# Reading a nanobody interface on a FimD/PapC C-terminal domain

A phenylalanine sits on a loop of our target, a FimD/PapC C-terminal domain-containing protein from Enterobacterales, beside strands that mix hydrophobic and acidic side chains. What should a 121-residue nanobody offer such a surface?

The target sequence: SFNSAKVRFIQQSLMTLTHRGKPVPFGAMVSRDDNGSDTIVGEDGEVYLSGLSPAGTLKIQWGEGSDKQCSVKYQLPESKQPLLRLKTECI

The starting nanobody: EVQLVESGGGTVQPGGSLRLSCEVSGTTFRIGLMGWDRQAPGKQRELVATITSFGITKYADSVKGRFAISRDKDKNTVYLEMNNLKPEDTAVYYCDVATFPRGSGRPERSWGQGTQVTVSS

Structure prediction before any mutation:
């Protein structure tokens, strides 16, 4: 159908996460506060996030203790680029 | 090419147990996430359990406390121990993995052919 269907461009984001000056470890679990699906951190602290809310908090975990967790507060810039690239500290 | 071989399915009575295995081969990329999905006849595929490379697990509410996912890091193998099986657990169970090609921030997902689990009296 070519009518006025509600096909929308889904914003893709690639965040490069650091914690205490180092990349967040490969395989860390990423939980979103916007009801999006959980994902994991890839190589070099990179995490690929589809359809992320314009602002929110990510929780990152690679163990049980507080020293194996951190949070990212983010605010996406306005952009027409199909992929947003952000470097963000995970505290 | 990534190959996933599931095994361990079968027919059991309600309350019974099964252990599924999935061996992953044919890739040199790091495996970041392994898991199991299932699909019953006439229903949508649903996520059952996942495990990260750090051993962090998540489960669907319907299987919490009855199923346990684990992995063997040395063999690229993931397991699903299914206990106290119920008729509603009857489904084809699919192994899935997420790999990260070098230089890519986007994971690639692959699924196996599936193994049948049938719970009936």
């Amino acid at each position: 159908s070519f009518n006025s269907a509600k096909v929308r461009f889904i914003q893709q984001s690639l965040m490069t996460l650091t914690h205490r000056g180092k990349p967040v470890p490969f395989g860390a679990m990423v939980s979103r506060d916007d009801n999006g699906s959980d994902t994991i951190v890839g190589e070099d602290g990179e995490v690929y996030l589809s359809g992320l809310s314009p602002a929110g908090t990510l929780k990152i975990q690679w163990g049980e203790g507080s020293d194996k967790q951190c949070s990212v507060k983010y605010q996406l810039p306005e952009s027409k680029q199909p992929l947003l690239r952000l470097k963000t500290e995970c505290i | 090419e990534v190959q996933l071989v599931e095994s361990g399915g079968g027919t059991v009575q309600p309350g019974g147990s099964l252990r599924l295995s999935c061996e992953v081969s044919g890739t040199t990329f790091r495996i970041g996430l392994m898991g199991w999905d299932r699909q019953a006849p006439g229903k949508q595929r649903e996520l059952v359990a996942t495990i990260t490379s750090f051993g962090i697990t998540k489960y669907a509410d319907s299987v919490k406390g009855r199923f346990a996912i684990s992995r063997d890091k040395d063999k690229n193998t993931v397991y699903l121990e299914m206990n106290n099986l119920k008729p509603e657990d009857t489904a084809v169970y699919y192994c899935d993995v997420a790999t990260f090609p070098r230089g890519s921030g986007r994971p690639e997902r692959s699924w196996g052919q599936g193994t049948q689990v049938t719970v009936s009296s």

Every structure and binding effect here comes from a prediction model, so treat each as a plausible guess that has not been measured. Numbering runs sequentially along each chain, without an antibody scheme.

At the start, the nanobody's CDR1 reaches the target's Phe26, Ile40 and Glu43. CDR2 lies over the target's Pro25, Met29, Asp38 and Trp62, while CDR3 meets its Phe26, Ile40 and Tyr48. Each mutant is made from, and compared with, the best design so far, which we call the parent.

## 1. S53V

What happens if Ser53 in CDR2 becomes valine? The swap is predicted to be helpful, and this mutant becomes the parent. Both side chains only graze the target's Phe26 and Gly27, although the binder's Lys58 gains a hydrogen bond to the target's Ser31. Valine may suit the nonpolar neighbourhood, but the local contacts do not explain the gain.

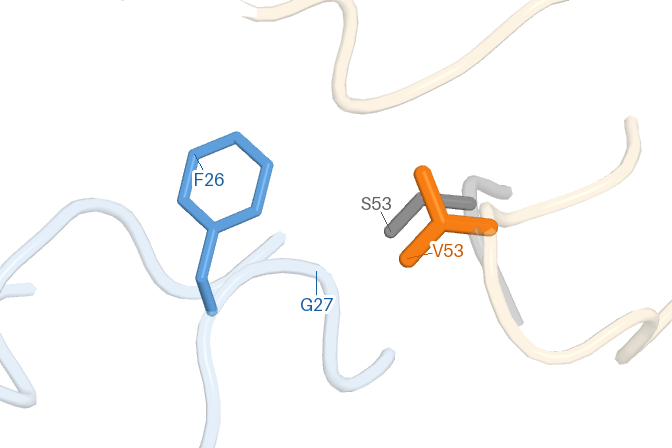
S53V beside the target's Phe26 and Gly27, with the old side chain gray, the new one orange and target residues blue. In every panel, a dashed line is a polar contact in that particular model; only those that persist from model to model count as bonds in the text.

## 2. G105F

And if Gly105 in CDR3 becomes phenylalanine? This is predicted to be helpful, so we carry it forward. Glycine merely brushes the target's Leu14 and Tyr48, whereas the ring packs against both and reaches Leu83. Covering that hydrophobic patch probably outweighs the contact lost between the binder's Lys58 and the target's Met29.

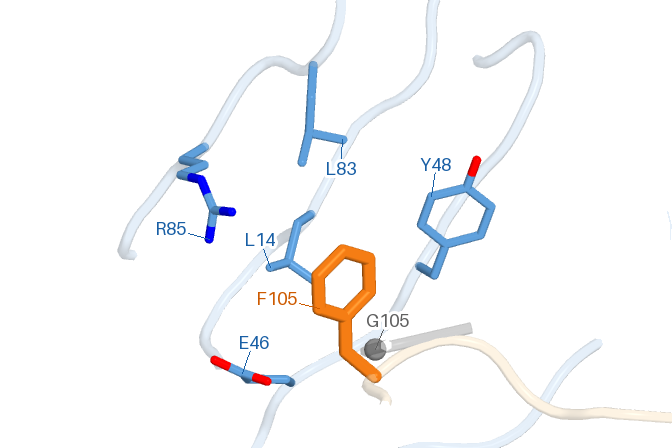
G105F with the target's Leu14, Glu46, Tyr48, Leu83 and Arg85.

## 3. T28G+G32A

What do two swaps in CDR1, T28G+G32A, do together? The pair is predicted to be helpful, and both enter the parent. Binder position 28 has no lasting target contact before or after, but Ala32 settles against the target's Phe26 and Ile40, which glycine only skims. The binder's Leu33, Phe100 and Pro107 also gain packing on the target's Met29, Val41 and Ile40, respectively. The added methyl may fill a small gap, though we cannot divide the credit between the swaps.

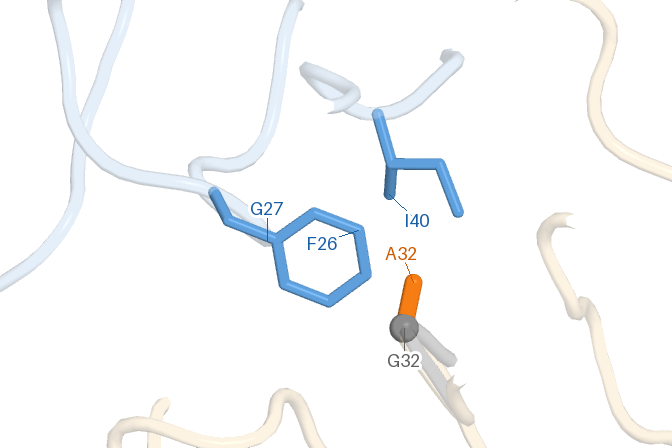
G32A with the target's Phe26, Gly27 and Ile40.

## 4. R106I

How does isoleucine fare in place of Arg106 in CDR3? It is predicted to be harmless, with no real gain, so the parent stands. Both residues lean on the target's Tyr48, which suggests that nonpolar carbon is enough here and the charge is dispensable.

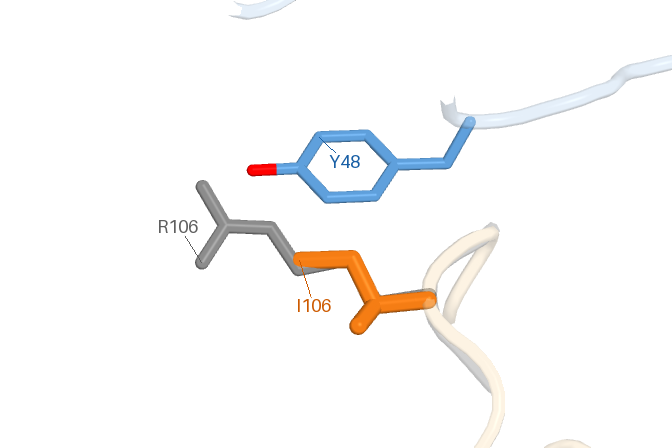
R106I beside the target's Tyr48.

## 5. F54G

Suppose Phe54 in CDR2 is cut back to glycine? The mutant is predicted to be harmless, and the parent stays. The ring rests on the target's Pro25, Gly27 and Trp62, while glycine keeps only a faint touch on Trp62. The binder's Val53 now packs against the target's Phe26 and may compensate.

Two other contacts slip: binder Leu33 on target Met29, and binder Pro107 on target Ile40. Evidently both can go at little predicted cost.

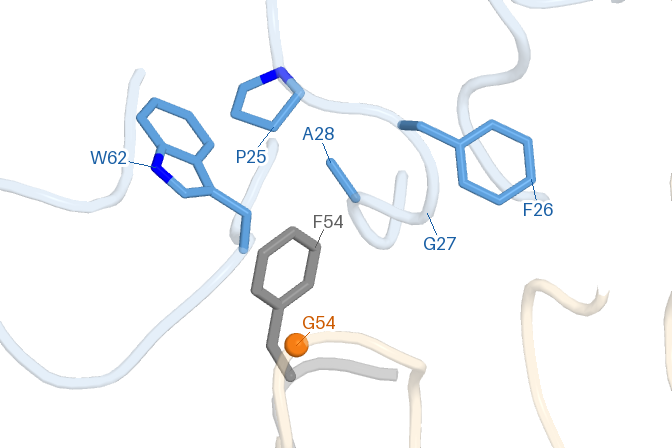
F54G with the target's Pro25, Phe26, Gly27, Ala28 and Trp62.

## 6. P101Y

What about tyrosine for Pro101 in CDR3? The prediction is a harmless swap, which we leave behind. Neither residue holds a steady contact with the target, so the new ring seems to have nothing to work on. The binder's Leu33 again leaves the target's Met29.

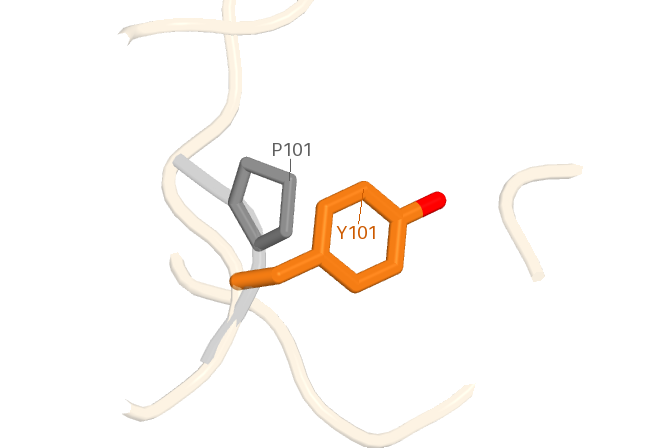
P101Y, with no target residue near enough to draw.

## 7. F54L+R106I

Where does F54L in CDR2, combined with R106I in CDR3, leave us? About where we were: the pair is predicted to be harmless and is not kept. Leu54 retains the target's Gly27 and Trp62 but gives up Pro25, and Ile106 still lies against the target's Tyr48. The binder's Val53, Leu33 and Pro107 change contacts just as in F54G. Both swapped positions appear tolerant.

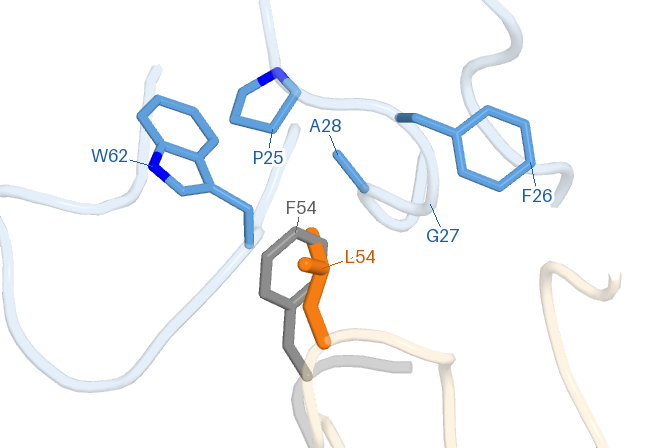
F54L with the target's Pro25, Phe26, Gly27, Ala28 and Trp62.

## 8. R30K+F100N

What follows from R30K in CDR1 together with F100N in CDR3? This mutant is predicted to be very harmful, and we discard it. Lys30 preserves arginine's packing on the target's Phe26 and its salt bridge to Glu43. Asn100, however, keeps only the target's Phe26, losing Ile40, Val41 and Gly42, and the binder's Leu33, Ile56 and Pro107 shed contacts too. A small polar amide is a poor cover for hydrophobic surface, so F100N is the likelier cause, but neither swap is tested alone.

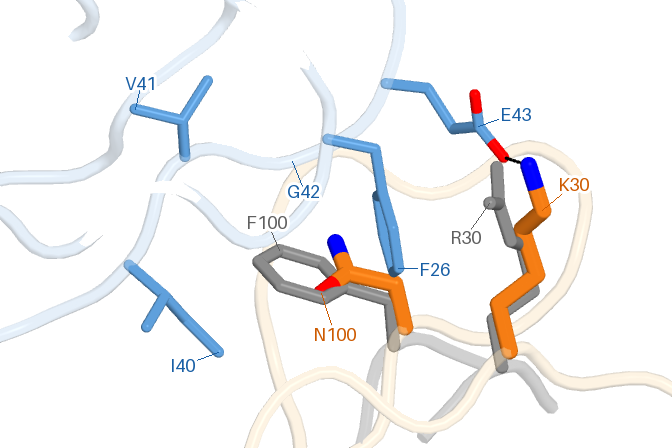
R30K+F100N with the target's Phe26, Ile40, Val41, Gly42 and Glu43.

## 9. T99V

Does it matter if Thr99 in CDR3 becomes valine? The swap is predicted to be harmless, leaving the parent as it is. A methyl replaces a hydroxyl in a side chain of similar shape, and neither version engages the target consistently.

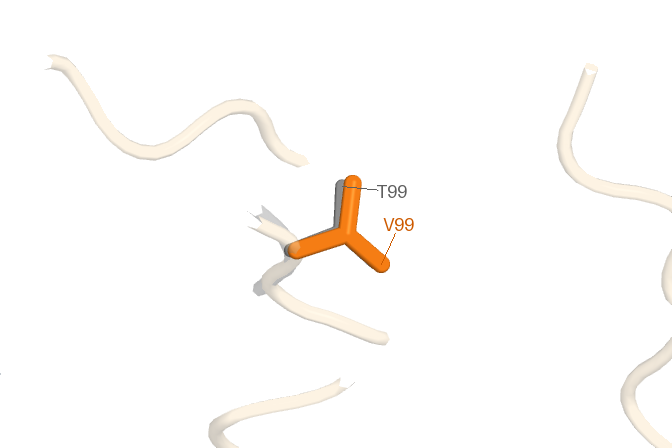
T99V, with no target residue within drawing range.

## 10. K58R

What if Lys58 in CDR2 becomes arginine? Predicted binding hardly moves, so the swap counts as harmless and lysine stays. Lysine forms a salt bridge with the target's Asp38, whereas arginine loses it and just brushes Met29 and Gln61. That bridge seems to contribute little, at least while the position remains positive.

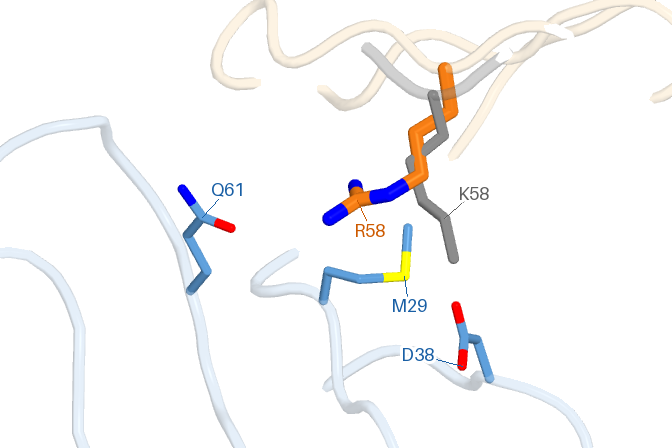
K58R with the target's Met29, Asp38 and Gln61.

## 11. R30G

How does the design respond to glycine in place of Arg30 in CDR1? The swap is predicted to be harmful and is dropped. Arginine lies along the target's Phe26 and pairs with Glu43, while glycine scarcely reaches Phe26. The Leu33 and Pro107 contacts of the binder slip as well. The cost could come from packing, charge or both.

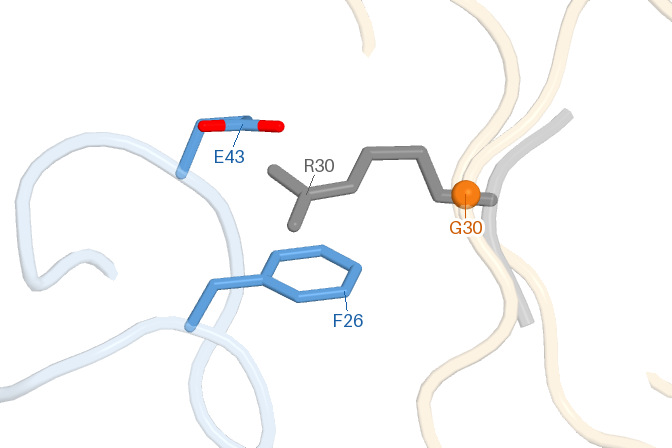
R30G with the target's Phe26 and Glu43.

## 12. R30F

And phenylalanine at that same position? It too is predicted to be harmful, so Arg30 stays. The ring packs on the target's Phe26 but has no contact with Glu43. Since bulk alone does not replace arginine, the common loss in both mutants, the pairing with Glu43, is probably what matters.

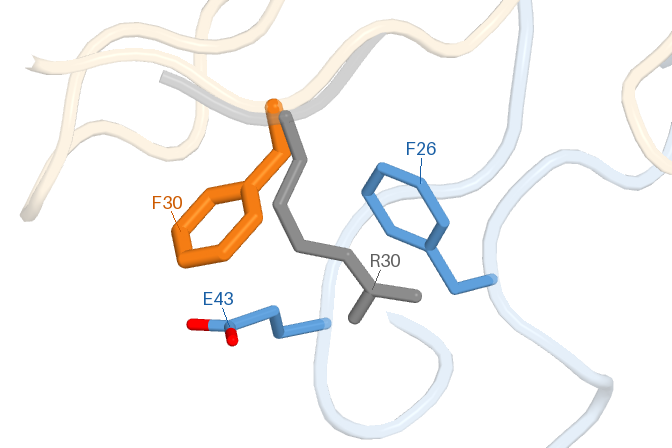
R30F with the target's Phe26 and Glu43.

## 13. F105G

What happens when Phe105 in CDR3 returns to glycine in the present parent? The reversal is predicted to be very harmful, and phenylalanine remains. Packing on the target's Leu14, Tyr48 and Leu83 dwindles to a light touch on Tyr48, and the binder's Leu33 and Pro107 lose contacts too. This supports the idea that the hydrophobic patch needs covering.

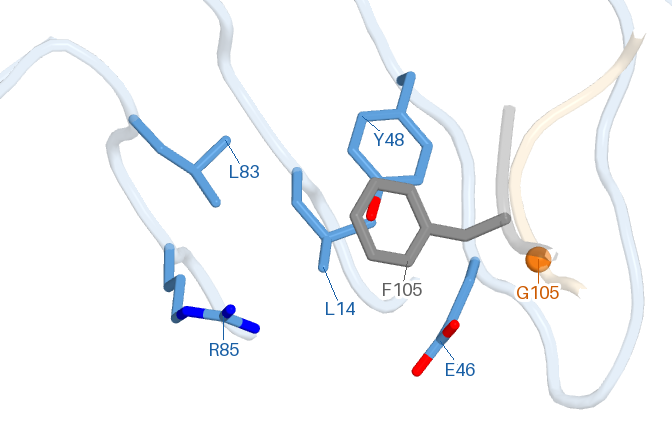
F105G with the target's Leu14, Glu46, Tyr48, Leu83 and Arg85.

## 14. I31W

What does tryptophan do in place of Ile31 in CDR1? The model predicts a harmful swap, and we keep the parent. Either side chain only skims the target's Phe26. The binder's Leu33 leaves the target's Met29, but that also happens in harmless mutants, so the contacts do not explain the cost. Perhaps the large ring disturbs the loop.

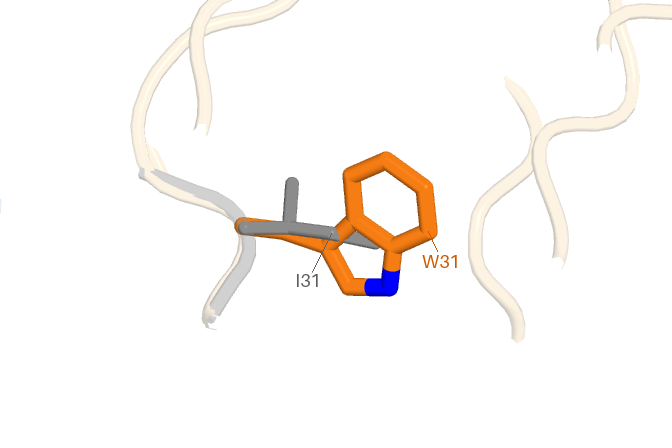
I31W, with no target residue close enough to be shown.

## 15. F105D

How about aspartate for Phe105 in CDR3? This is predicted to be harmful and goes no further. Asp105 still meets the target's Leu14, but gives up Tyr48 and Leu83 and brings a negative charge close to Glu46. Repulsion, along with the cost of putting a charge on hydrophobic surface, is a plausible reason.

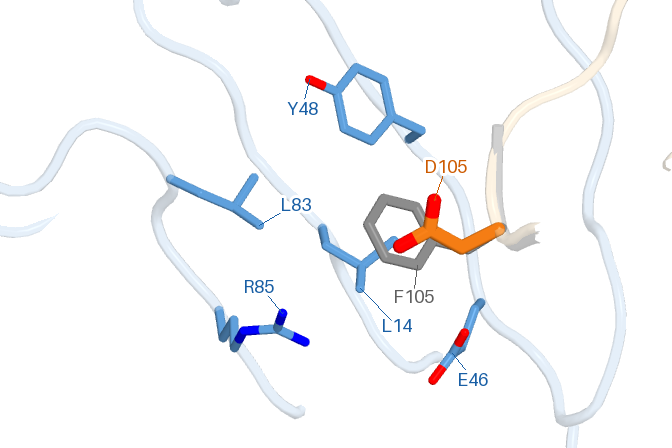
F105D with the target's Leu14, Glu46, Tyr48, Leu83 and Arg85.

## 16. A32D+R106M

What comes of A32D in CDR1 paired with R106M in CDR3? The combination is predicted to be very harmful, and neither swap is kept. Met106 rests on the target's Tyr48 as arginine does. Asp32 retains the target's Phe26 and Ile40 and adds Gly27, even hydrogen bonding to its backbone, while the binder's Leu33 and Pro107 contacts slip.

One hydrogen bond may not repay the cost of stripping water from a carboxylate among nonpolar residues. Because position 106 tolerates isoleucine, suspicion falls on A32D, though it is not tested alone.

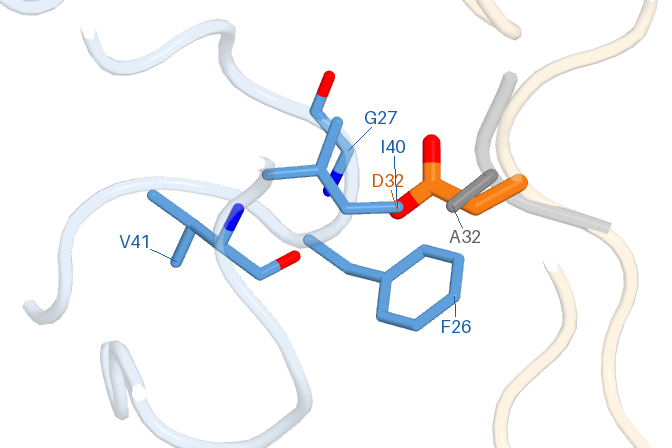
A32D with the target's Phe26, Gly27, Ile40 and Val41.

## 17. G28I

Suppose Gly28 in CDR1 becomes isoleucine? The swap is predicted to be harmful, so glycine stays. Neither residue has a steady target contact, yet the binder's Arg30 loses its packing on the target's Glu43, and Leu33 leaves the target's Met29. The effect looks indirect: a branched side chain may restrict a loop shape that glycine allows.

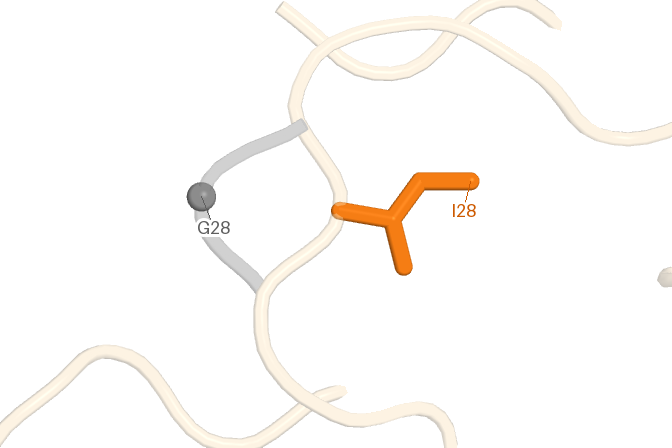
G28I, with the old binder laid onto the new pose and no target residue near enough to draw.

## 18. F105V

What about valine for Phe105 in CDR3? It is predicted to be harmless, with no advantage over the parent, which we keep. Val105 packs only on the target's Leu14, letting go of Tyr48 and Leu83, and the binder's Leu33 and Pro107 contacts slip. Set beside glycine and aspartate, this suggests that a nonpolar side chain reaching Leu14 matters more than an aromatic ring.

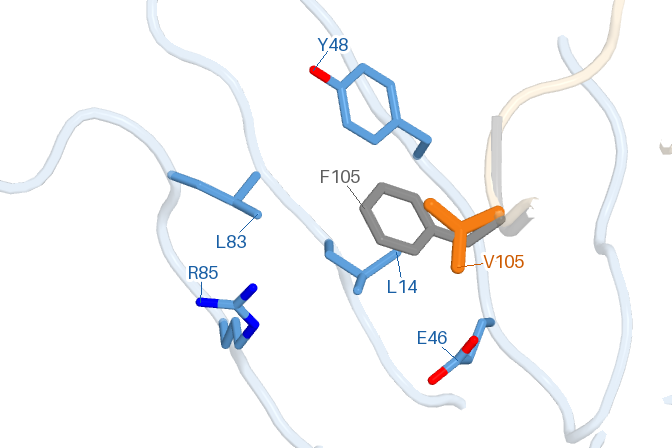
F105V with the target's Leu14, Glu46, Tyr48, Leu83 and Arg85.

## What this target wants from a binder

The best design is mutant 3, carrying T28G+G32A+S53V+G105F. It is predicted to bind far better than the starting nanobody, and its interface is modelled with confidence.

The final sequence: EVQLVESGGGTVQPGGSLRLSCEVSGTGFRIALMGWDRQAPGKQRELVATITVFGITKYADSVKGRFAISRDKDKNTVYLEMNNLKPEDTAVYYCDVATFPRGSFRPERSWGQGTQVTVSS

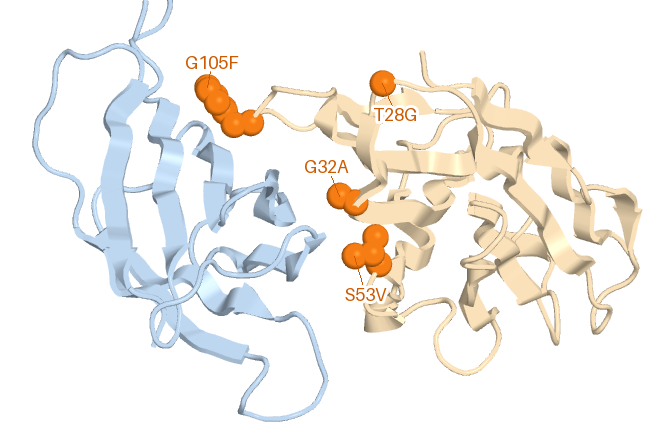
The whole final complex, with the target pale blue, the binder pale orange and side chains that differ from the start as orange spheres.

The predictions favor covering two hydrophobic regions. The target's Leu14, Tyr48 and Leu83 call for a nonpolar residue at binder position 105, either phenylalanine or valine. The target's Phe26 and Ile40 suit a small Ala32 and an aromatic Phe100 on the binder, although the evidence for those two comes from paired swaps. Alongside, the predictions favor Arg30, whose positive charge meets the target's Glu43.

Val53 is favored for reasons the contacts leave open, and glycine is preferred to isoleucine at binder position 28. Positions 54, 58, 99, 101 and 106 accept the alternatives tried, even where contacts are lost.

The predictions argue against glycine or aspartate at binder position 105, losing the charge at 30, and added bulk at 28 or 31. With less certainty, they also warn against a carboxylate at 32 and a small polar side chain at 100.